# Nanobody mutations at the surface of a DUF86 domain-containing protein

The target is a DUF86 domain-containing protein.

Target sequence: MRRSDLDFLLDIKTECEVIIRHTGNKSFQEFFENELLSRAIERSLEIIGKASKSVSELMKKEHSKIEWKKIAGLRDVIIHQYFGVDYDLIWDVIHNKVPDLYDQIIKILKAKT

Starting nanobody, numbered sequentially along the chain: EVQLVESGGGLVQPGGSLRLSCVGSGRNFNSYNVGWYRQAPGQEPEFLARINLIGDASYADSVKGRFTISRDLAKSTVYLQMDYLKPEDTAVYYCNAKRYSDSPEAWGQGTQVTVSS

This is the structural model for those sequences.
């Protein structure tokens, strides 16, 4: 594994953990009404998307179960349309896509050893 | 769809210990939040503990300090270590998996724990 790929995977791991830790016990209304939380989660999603875009093509090919293109596009969907963002999309990303991604990233990092 | 199988129940004397296992299967089981509940006859189910995939755990006040939830993502297994068991801990123990608070839930069939002299 390239060192730059390791750095991007660790960035993805860290931001997934932020999302999972701070949203797991929240209702939709609690998330929507907490401006600081929602802005922090949107930033974490931006970082995940950017790191996923930067992962090497070899790594993406070796781990094609991860939806690299879709994850890389999260920044474009979320950042440009903050007040017009589809909240159903954000909720699905937070509770389904991010946990699934985290599990796959952990498997990649453990396979290194 | 995820499926859950509990094991590790049995008969134990007061003050003893048991370790329950919840083995999960199905697509993306590791991404689910997994909890333990128990139900004695004629009672409502009681929440005991919950753990997410990054290892953050929470506990009901009734079992804090005696029960420990943990998980092994490689084995797709969640454990409940129960120490210093009391007769009041006698119940059927269930594991439960869901992605978030209002999401659909999967339940195991339960494992009996009996604490008796």
């Amino acid at each position: 594994m390239r060192r730059s790929d390791l750095d991007f995977l660790l960035d993805i791991k860290t931001e997934c953990e932020v999302i999972i830790r701070h949203t797991g016990n929240k209702s939709f209304q609690e998330f929507f009404e907490n401006e600081l939380l929602s802005r922090a989660i949107e930033r974490s999603l931006e970082i995940i998307g950017k790191a996923s875009k930067s992962v090497s093509e070899l790594m993406k090919k070796e781990h094609s179960k991860i939806e690299w293109k879709k994850i890389a596009g999260l920044r474009d969907v979320i950042i440009h349309q903050y007040f017009g963002v589809d909240y159903d999309l954000i909720w699905d990303v937070i509770h389904n896509k991010v946990p699934d991604l985290y599990d796959q990233i952990i498997k990649i990092l453990k396979a290194k050893t | 769809e995820v499926q859950l199988v509990e094991s590790g129940g049995g008969l134990v004397q007061p003050g003893g210990s048991l370790r329950l296992s919840c083995v999960g299967s199905g697509r993306n089981f590791n991404s689910y939040n997994v909890g333990w509940y128990r139900q004695a006859p004629g009672q409502e189910p009681e929440f005991l503990a919950r753990i997410n995939l990054i290892g953050d755990a929470s506990y009901a006040d009734s079992v804090k300090g005696r029960f420990t939830i943990s998980r092994d993502l490689a084995k797709s297994t969640v454990y409940l270590q129960m120490d210093y068991l009391k007769p009041e801990d006698t119940a059927v123990y269930y594991c439960n998996a869901k992605r978030y608070s209002d999401s659909p839930e999967a339940w195991g069939q339960g494992t009996q724990v009996t604490v008796s002299s």

All structures and binding outcomes here come from computation rather than experiment.

## Step 1: S31A, L53G and I54F

The binder's S31, in CDR1, hydrogen-bonds to target P99 and D100. In CDR2, L53 packs against target I20, P99 and Y102, and I54 against E17, I20, R21 and Y102. After these mutations, the binder is predicted to show a large loss in affinity relative to the starting sequence. No reliable pose emerges. The lost hydroxyl, lost leucine side chain and bulkier ring could each contribute.

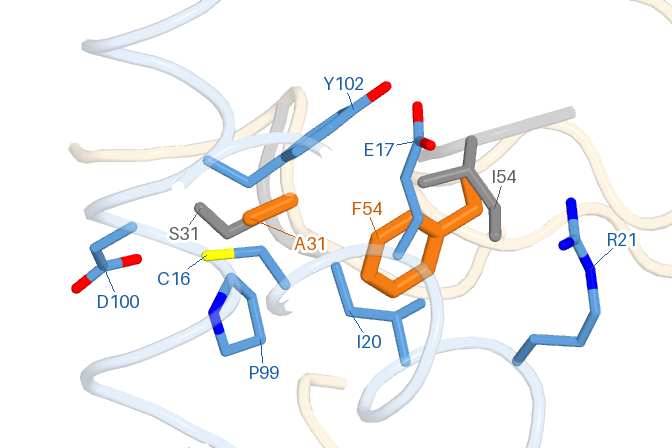
I54F and S31A, overlaid on the parent pose near target I20, R21, P99 and D100, with old side chains gray, new ones orange and target residues blue. Dashes in these pictures mark polar contacts in a single prediction; the text goes by what most predictions agree on, which may be fewer bonds.

## Step 2: N28D

N28, in the binder's CDR1, rests against target D100. In the N28D variant, predicted recognition of the target is far poorer than in the parent sequence. The complex cannot be modelled with confidence. Since size scarcely changes, repulsion between neighbouring carboxylates is the likely cause.

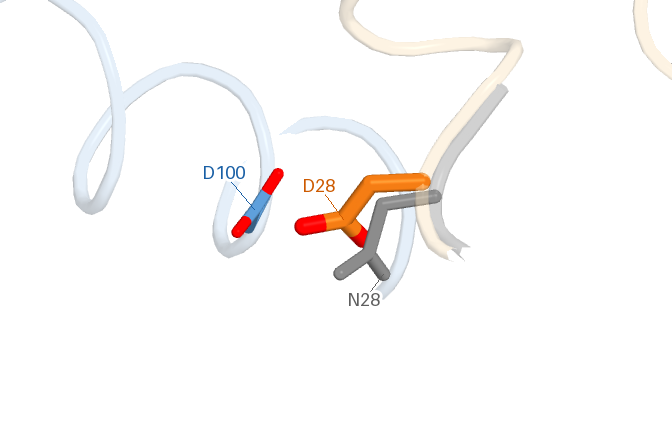
N28D, overlaid on the parent pose beside target D100.

## Step 3: S31K and I54V

Binder S31 bonds to the backbone of target P99 and D100, while I54 lies against E17, I20, R21 and Y102. By the model's reckoning, the variant is a much weaker binder than the parent sequence. Its placement is uncertain. Lysine may be too long for the serine site, and valine may underfill the other.

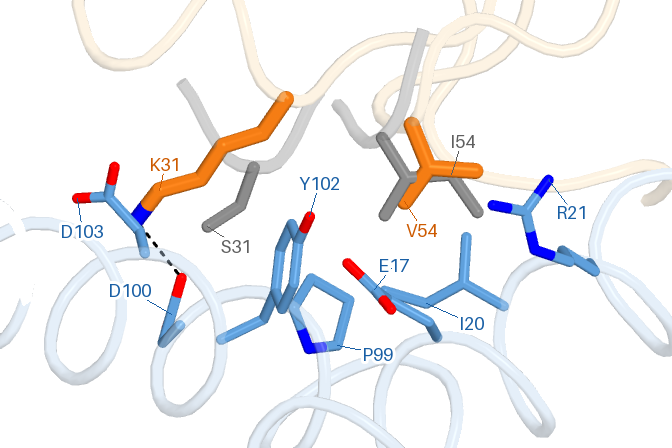
I54V and S31K with target I20, R21, P99, D100 and Y102.

## Step 4: D56Q

The binder's D56, in CDR2, forms a salt bridge with target R21. After D56Q, the binder is expected to gain affinity over the parent sequence. Glutamine packs against R21 instead. An exposed salt bridge may repay little of the cost of shedding water, whereas a longer, neutral side chain can lie along the arginine. D56Q is carried forward.

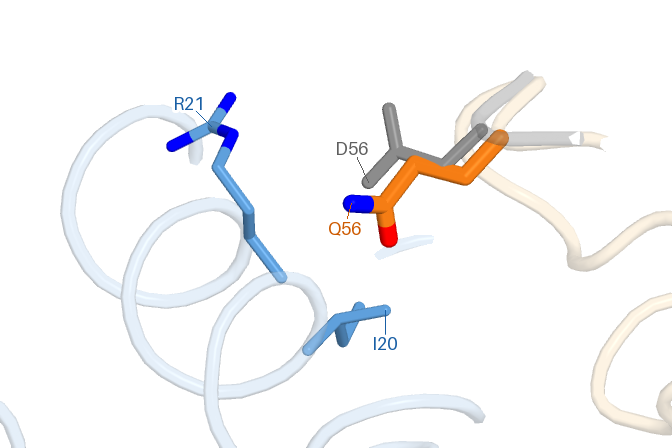
D56Q beside target I20 and R21.

## Step 5: L53V and Y100K

Binder L53 touches target I20, P99 and Y102, and binder Y100, in CDR3, packs against target W91 and H95. In this variant, computed recognition falls far below that of the parent sequence. No dependable pose is found. Both mutations plausibly weaken packing, by shortening a hydrophobe and by exchanging a ring for a flexible, charged chain.

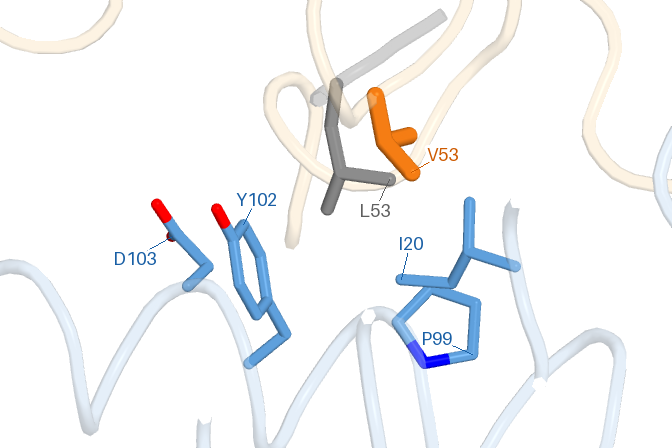
L53V, overlaid on the parent pose near target I20, P99 and Y102.

## Step 6: L53I and S58N

In the binder's CDR2, L53 contacts target I20, P99 and Y102, whereas S58 has no lasting contact. The model rates the variant a stronger binder than the parent sequence. I53 keeps I20 and Y102 but trades P99 for D103, and N58 grazes target N25. Better hydrophobic fit or the added polar reach could be responsible. Both mutations are retained.

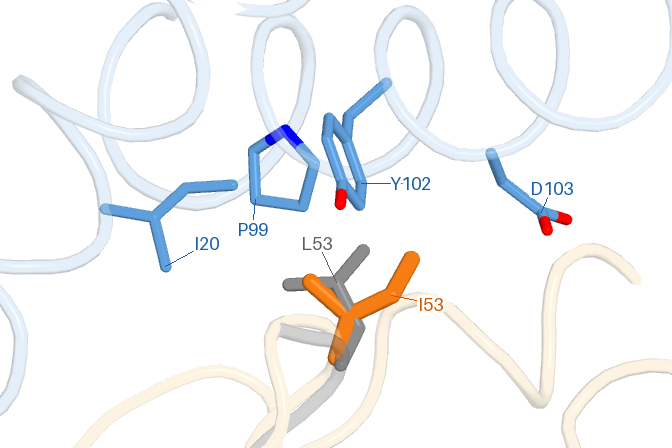
L53I among target I20, P99, Y102 and D103.

## Step 7: N33I, S101P and E105G

Binder N33, in CDR1, and S101 and E105, in CDR3, all lack stable target contacts. After these mutations, the binder shows a predicted gain in affinity over the parent sequence. P101 packs against target W91 and H95, I33 brushes G24, and G105 makes no steady contact. Binder R50 now hydrogen-bonds to target N25, and binder Y100 to target D92 and N96. Proline may brace CDR3 and orient the tyrosine, although its share is not isolated. All three are kept.

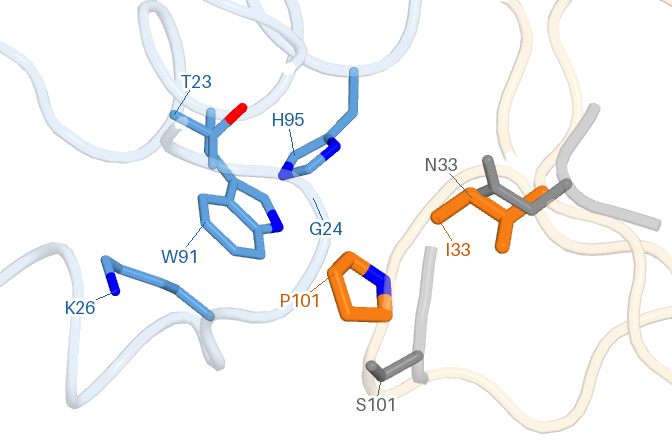
S101P and N33I near target G24, W91 and H95.

## Step 8: S31G, I33Y and Y100F

Binder S31 bonds to target P99 and D100, I33 skims G24, and Y100 packs against W91 and H95 while bonding to D92 and N96. In the variant, modelled recognition is far poorer than in the parent sequence. G31 makes only glancing contact, F100 packs without hydrogen bonding, and binder I54 loses target E17. Y33 gains a bond to target H95, apparently too little to offset the missing hydroxyls at 31 and 100.

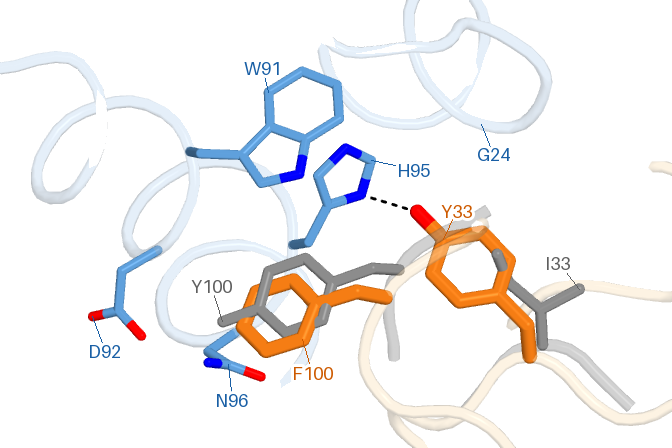
Y100F and I33Y with target G24, W91, D92, H95 and N96.

## Step 9: N28Y, S31V and P101L

In the parent sequence, binder N28 and S31 both hydrogen-bond to target D100, and P101 rests on W91 and H95. By the model's reckoning, the variant binds much more weakly. Y28 merely packs against target D100, V31 against P99 and D103, and L101 against N25. Binder Y100 also loses its bonds to target D92 and N96. Packing seems a poor substitute for these polar contacts.

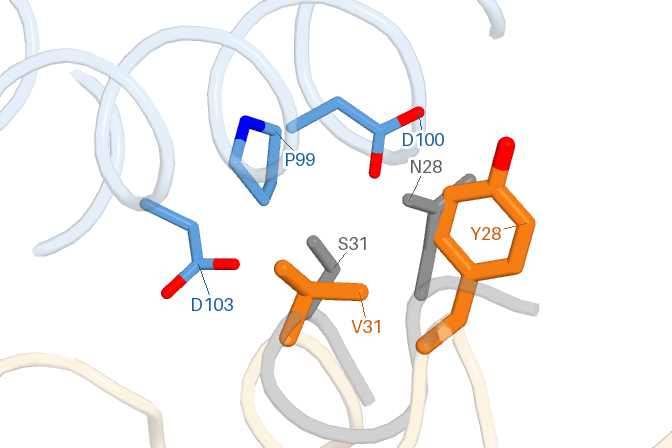
S31V and N28Y near target P99, D100 and D103.

## Step 10: Q56D and P101S

Binder Q56 lies along target R21 and bonds to its backbone, while P101 contacts W91 and H95. After these reversions, predicted affinity drops far below that of the parent sequence. D56 regains its salt bridge, but S101 only skirts target G24, N25 and K26. Binder Y100 again loses its bonds to target D92 and N96, supporting the idea that proline positions it. The aspartate, disfavored in step 4, probably contributes too.

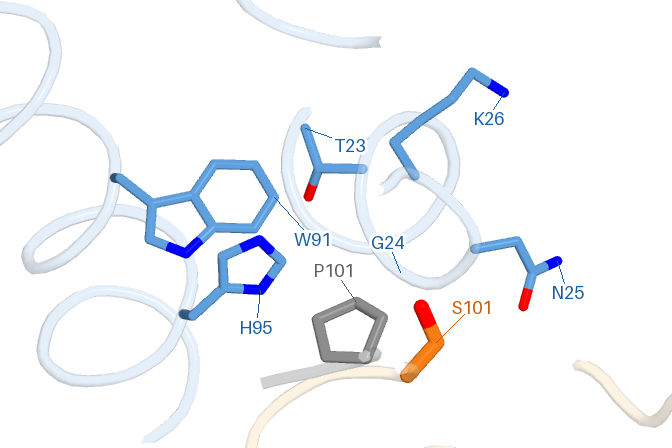
P101S with target G24, N25, K26, W91 and H95.

## Step 11: N30I and Y100F

The binder's N30, in CDR1, hydrogen-bonds to target D103, and its Y100 to target D92 and N96. In this variant, expected recognition is much poorer than in the parent sequence. I30 hardly reaches D103, and F100 retains only packing. Binder S31 also loses its bonds to the target backbone, and I53 its contact with target I20, suggesting that removing polar anchors unsettles neighbouring contacts.

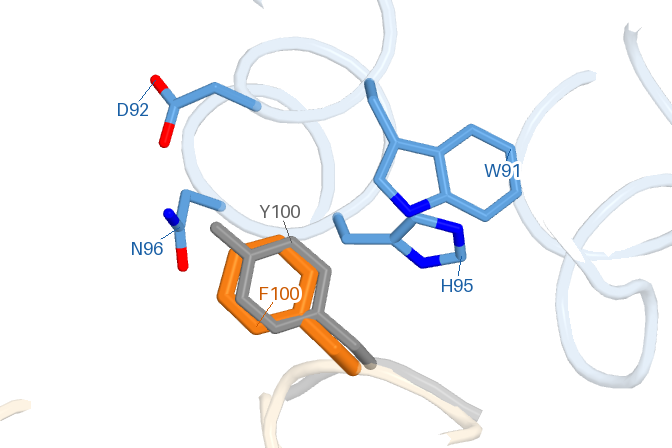
Y100F beside target W91, D92, H95 and N96.

## Step 12: R99K, Y100F and P101L

In CDR3, binder R99 bonds to target N96 and forms a salt bridge with target D100, while Y100 and P101 cover W91 and H95. The model judges the variant a far weaker binder than the parent sequence. It yields no trustworthy pose. Lysine preserves charge without arginine's hydrogen-bonding geometry, but the lost hydroxyl and proline could matter as much.

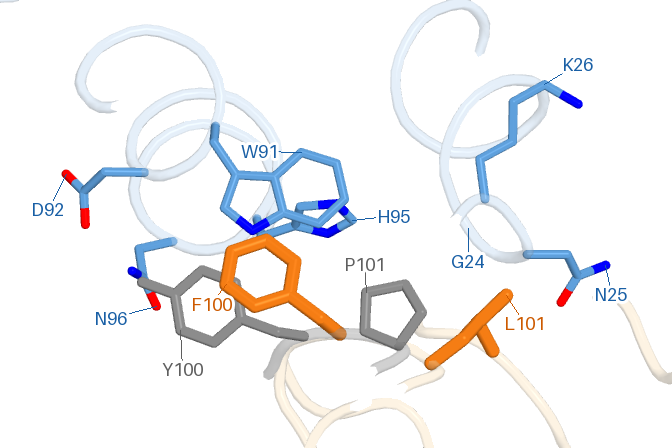
Y100F and P101L, overlaid on the parent pose near target W91, D92, H95 and N96.

## Step 13: S31I and D102S

Binder S31 bonds to target P99 and D100, and binder D102, in CDR3, to the backbone of target F28. After these mutations, the binder shows a large computed loss in affinity relative to the parent sequence. I31 packs without bonding, and S102 has no lasting contact. Binder R99 loses its salt bridge and its bond to the target N96 backbone, and N28 stops packing on target D100. Isoleucine may crowd this polar cluster, though either mutation could be costly.

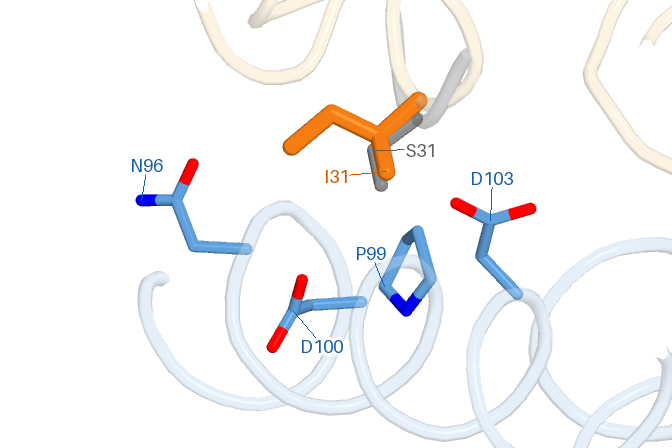
S31I with target N96, P99, D100 and D103.

## Step 14: I33R and R99L

Binder I33 lightly touches target G24, while R99 engages target N96 and D100. In the variant, predicted recognition is far poorer than in the parent sequence. No convincing complex is obtained. Leucine cannot supply arginine's polar interactions, and a long, charged residue at 33 may be hard to accommodate.

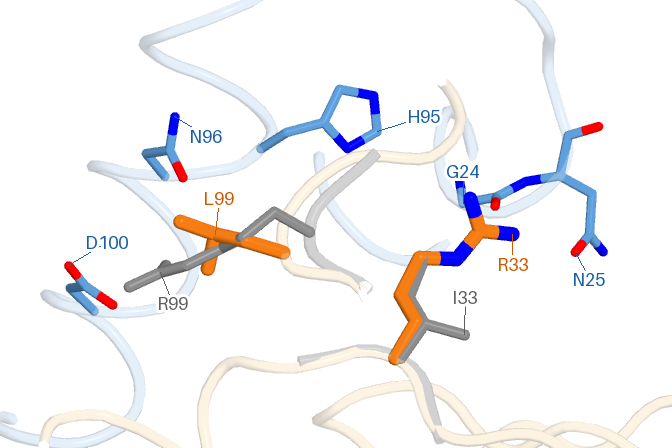
R99L and I33R, overlaid on the parent pose near target G24, N96 and D100.

## Step 15: N28Y and I53N

Binder N28 bonds to target D100, and I53 packs against target I20, Y102 and D103. By the model's reckoning, this variant is a much weaker binder than the parent sequence. Its pose remains unresolved. Tyrosine failed to preserve the D100 bond in step 9, and asparagine probably suits the largely hydrophobic site at 53 poorly.

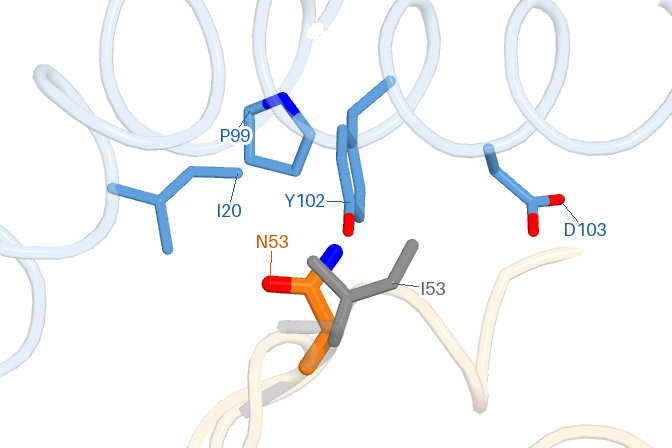
I53N among target I20, P99, Y102 and D103.

## Step 16: I53L and Q56E

Binder I53 sits against target I20, Y102 and D103, and Q56 against R21. After these mutations, a large loss in affinity is expected relative to the parent sequence. The model finds no secure placement. Leucine was tolerated earlier, so the return of negative charge at 56, perhaps unfavorable near target E17, is a plausible but unproven contributor.

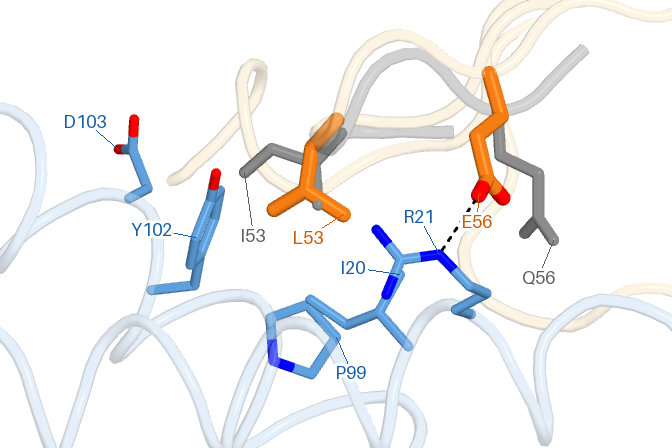
I53L and Q56E with target I20, R21, P99 and Y102.

## Step 17: I53M

The binder's I53 presents a branched side chain to target I20, Y102 and D103. In the I53M variant, modelled recognition is far poorer than in the parent sequence. Methionine keeps these partners and adds P99, so the contacts do not explain the result. Its flexibility may make it costlier to hold in place.

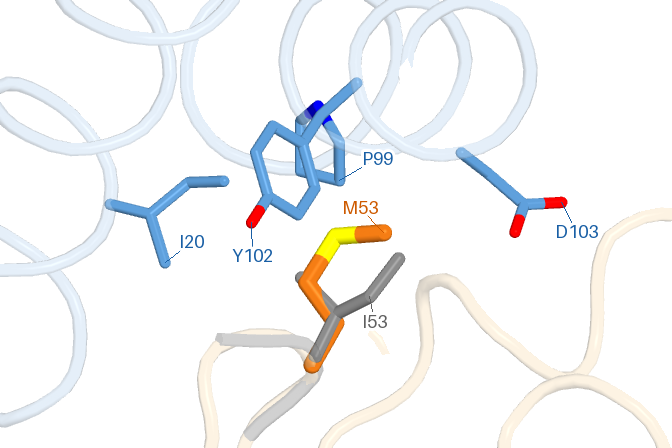
I53M among target I20, P99, Y102 and D103.

## Step 18: S31K and I53V

Binder S31 bonds to target P99 and D100, while I53 contacts I20, Y102 and D103. The model places the variant far below the parent sequence in binding strength. No credible pose results. Lysine may crowd the target backbone and valine may leave a gap, but neither is tested alone.

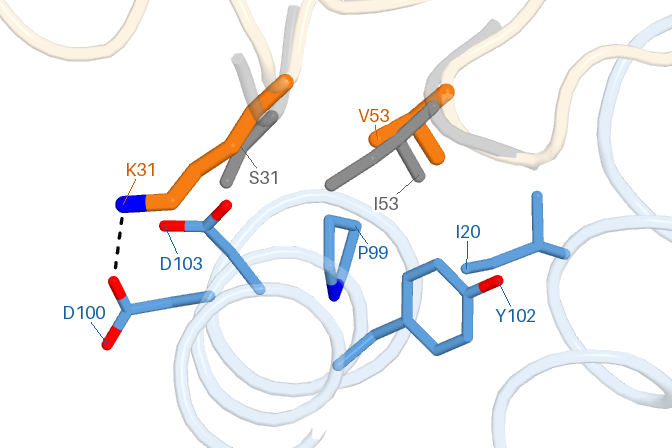
S31K and I53V near target I20, P99, D100 and Y102.

## The resulting design and the target's preferences

The best design is that of step 7, carrying N33I, L53I, D56Q, S58N, S101P and E105G. Its interface is confidently modelled, and it is predicted to bind far better than the starting nanobody.

Final sequence: EVQLVESGGGLVQPGGSLRLSCVGSGRNFNSYIVGWYRQAPGQEPEFLARINIIGQANYADSVKGRFTISRDLAKSTVYLQMDYLKPEDTAVYYCNAKRYPDSPGAWGQGTQVTVSS

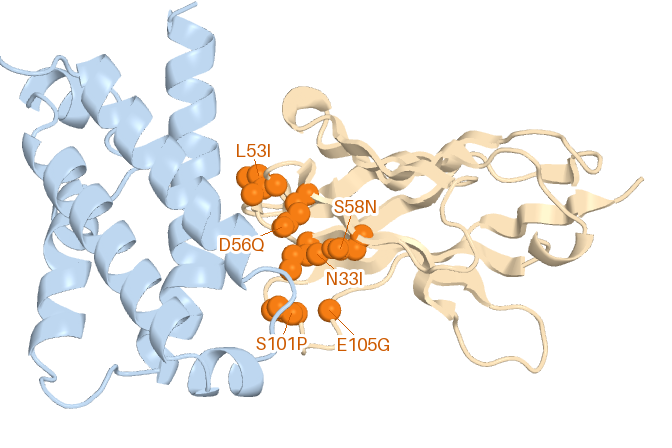
The final complex, with the target pale blue, the binder pale orange and side chains differing from the start as orange spheres.

Around target N96, P99, D100 and D103, the predictions favor hydrogen-bonding partners: asparagine at binder 28 and 30, a small serine at 31 and arginine at 99. Against the helical patch of target I20 and Y102, they favor isoleucine at binder 53 and 54, with neutral glutamine at 56 beside target R21.

At target W91 and H95, they favor binder Y100, with its hydroxyl available to target D92 and N96, followed by proline at 101. In the final model, binder R50 and N58 also bond to target N25, and binder D102 to the backbone of target F28.

The predictions argue most directly against aspartate at binder 28 or 56 and methionine at 53. With less certainty, because the mutations come in combination, they disfavor shorter or polar residues at 53, replacement of S31, R99 or P101, and loss of the Y100 hydroxyl.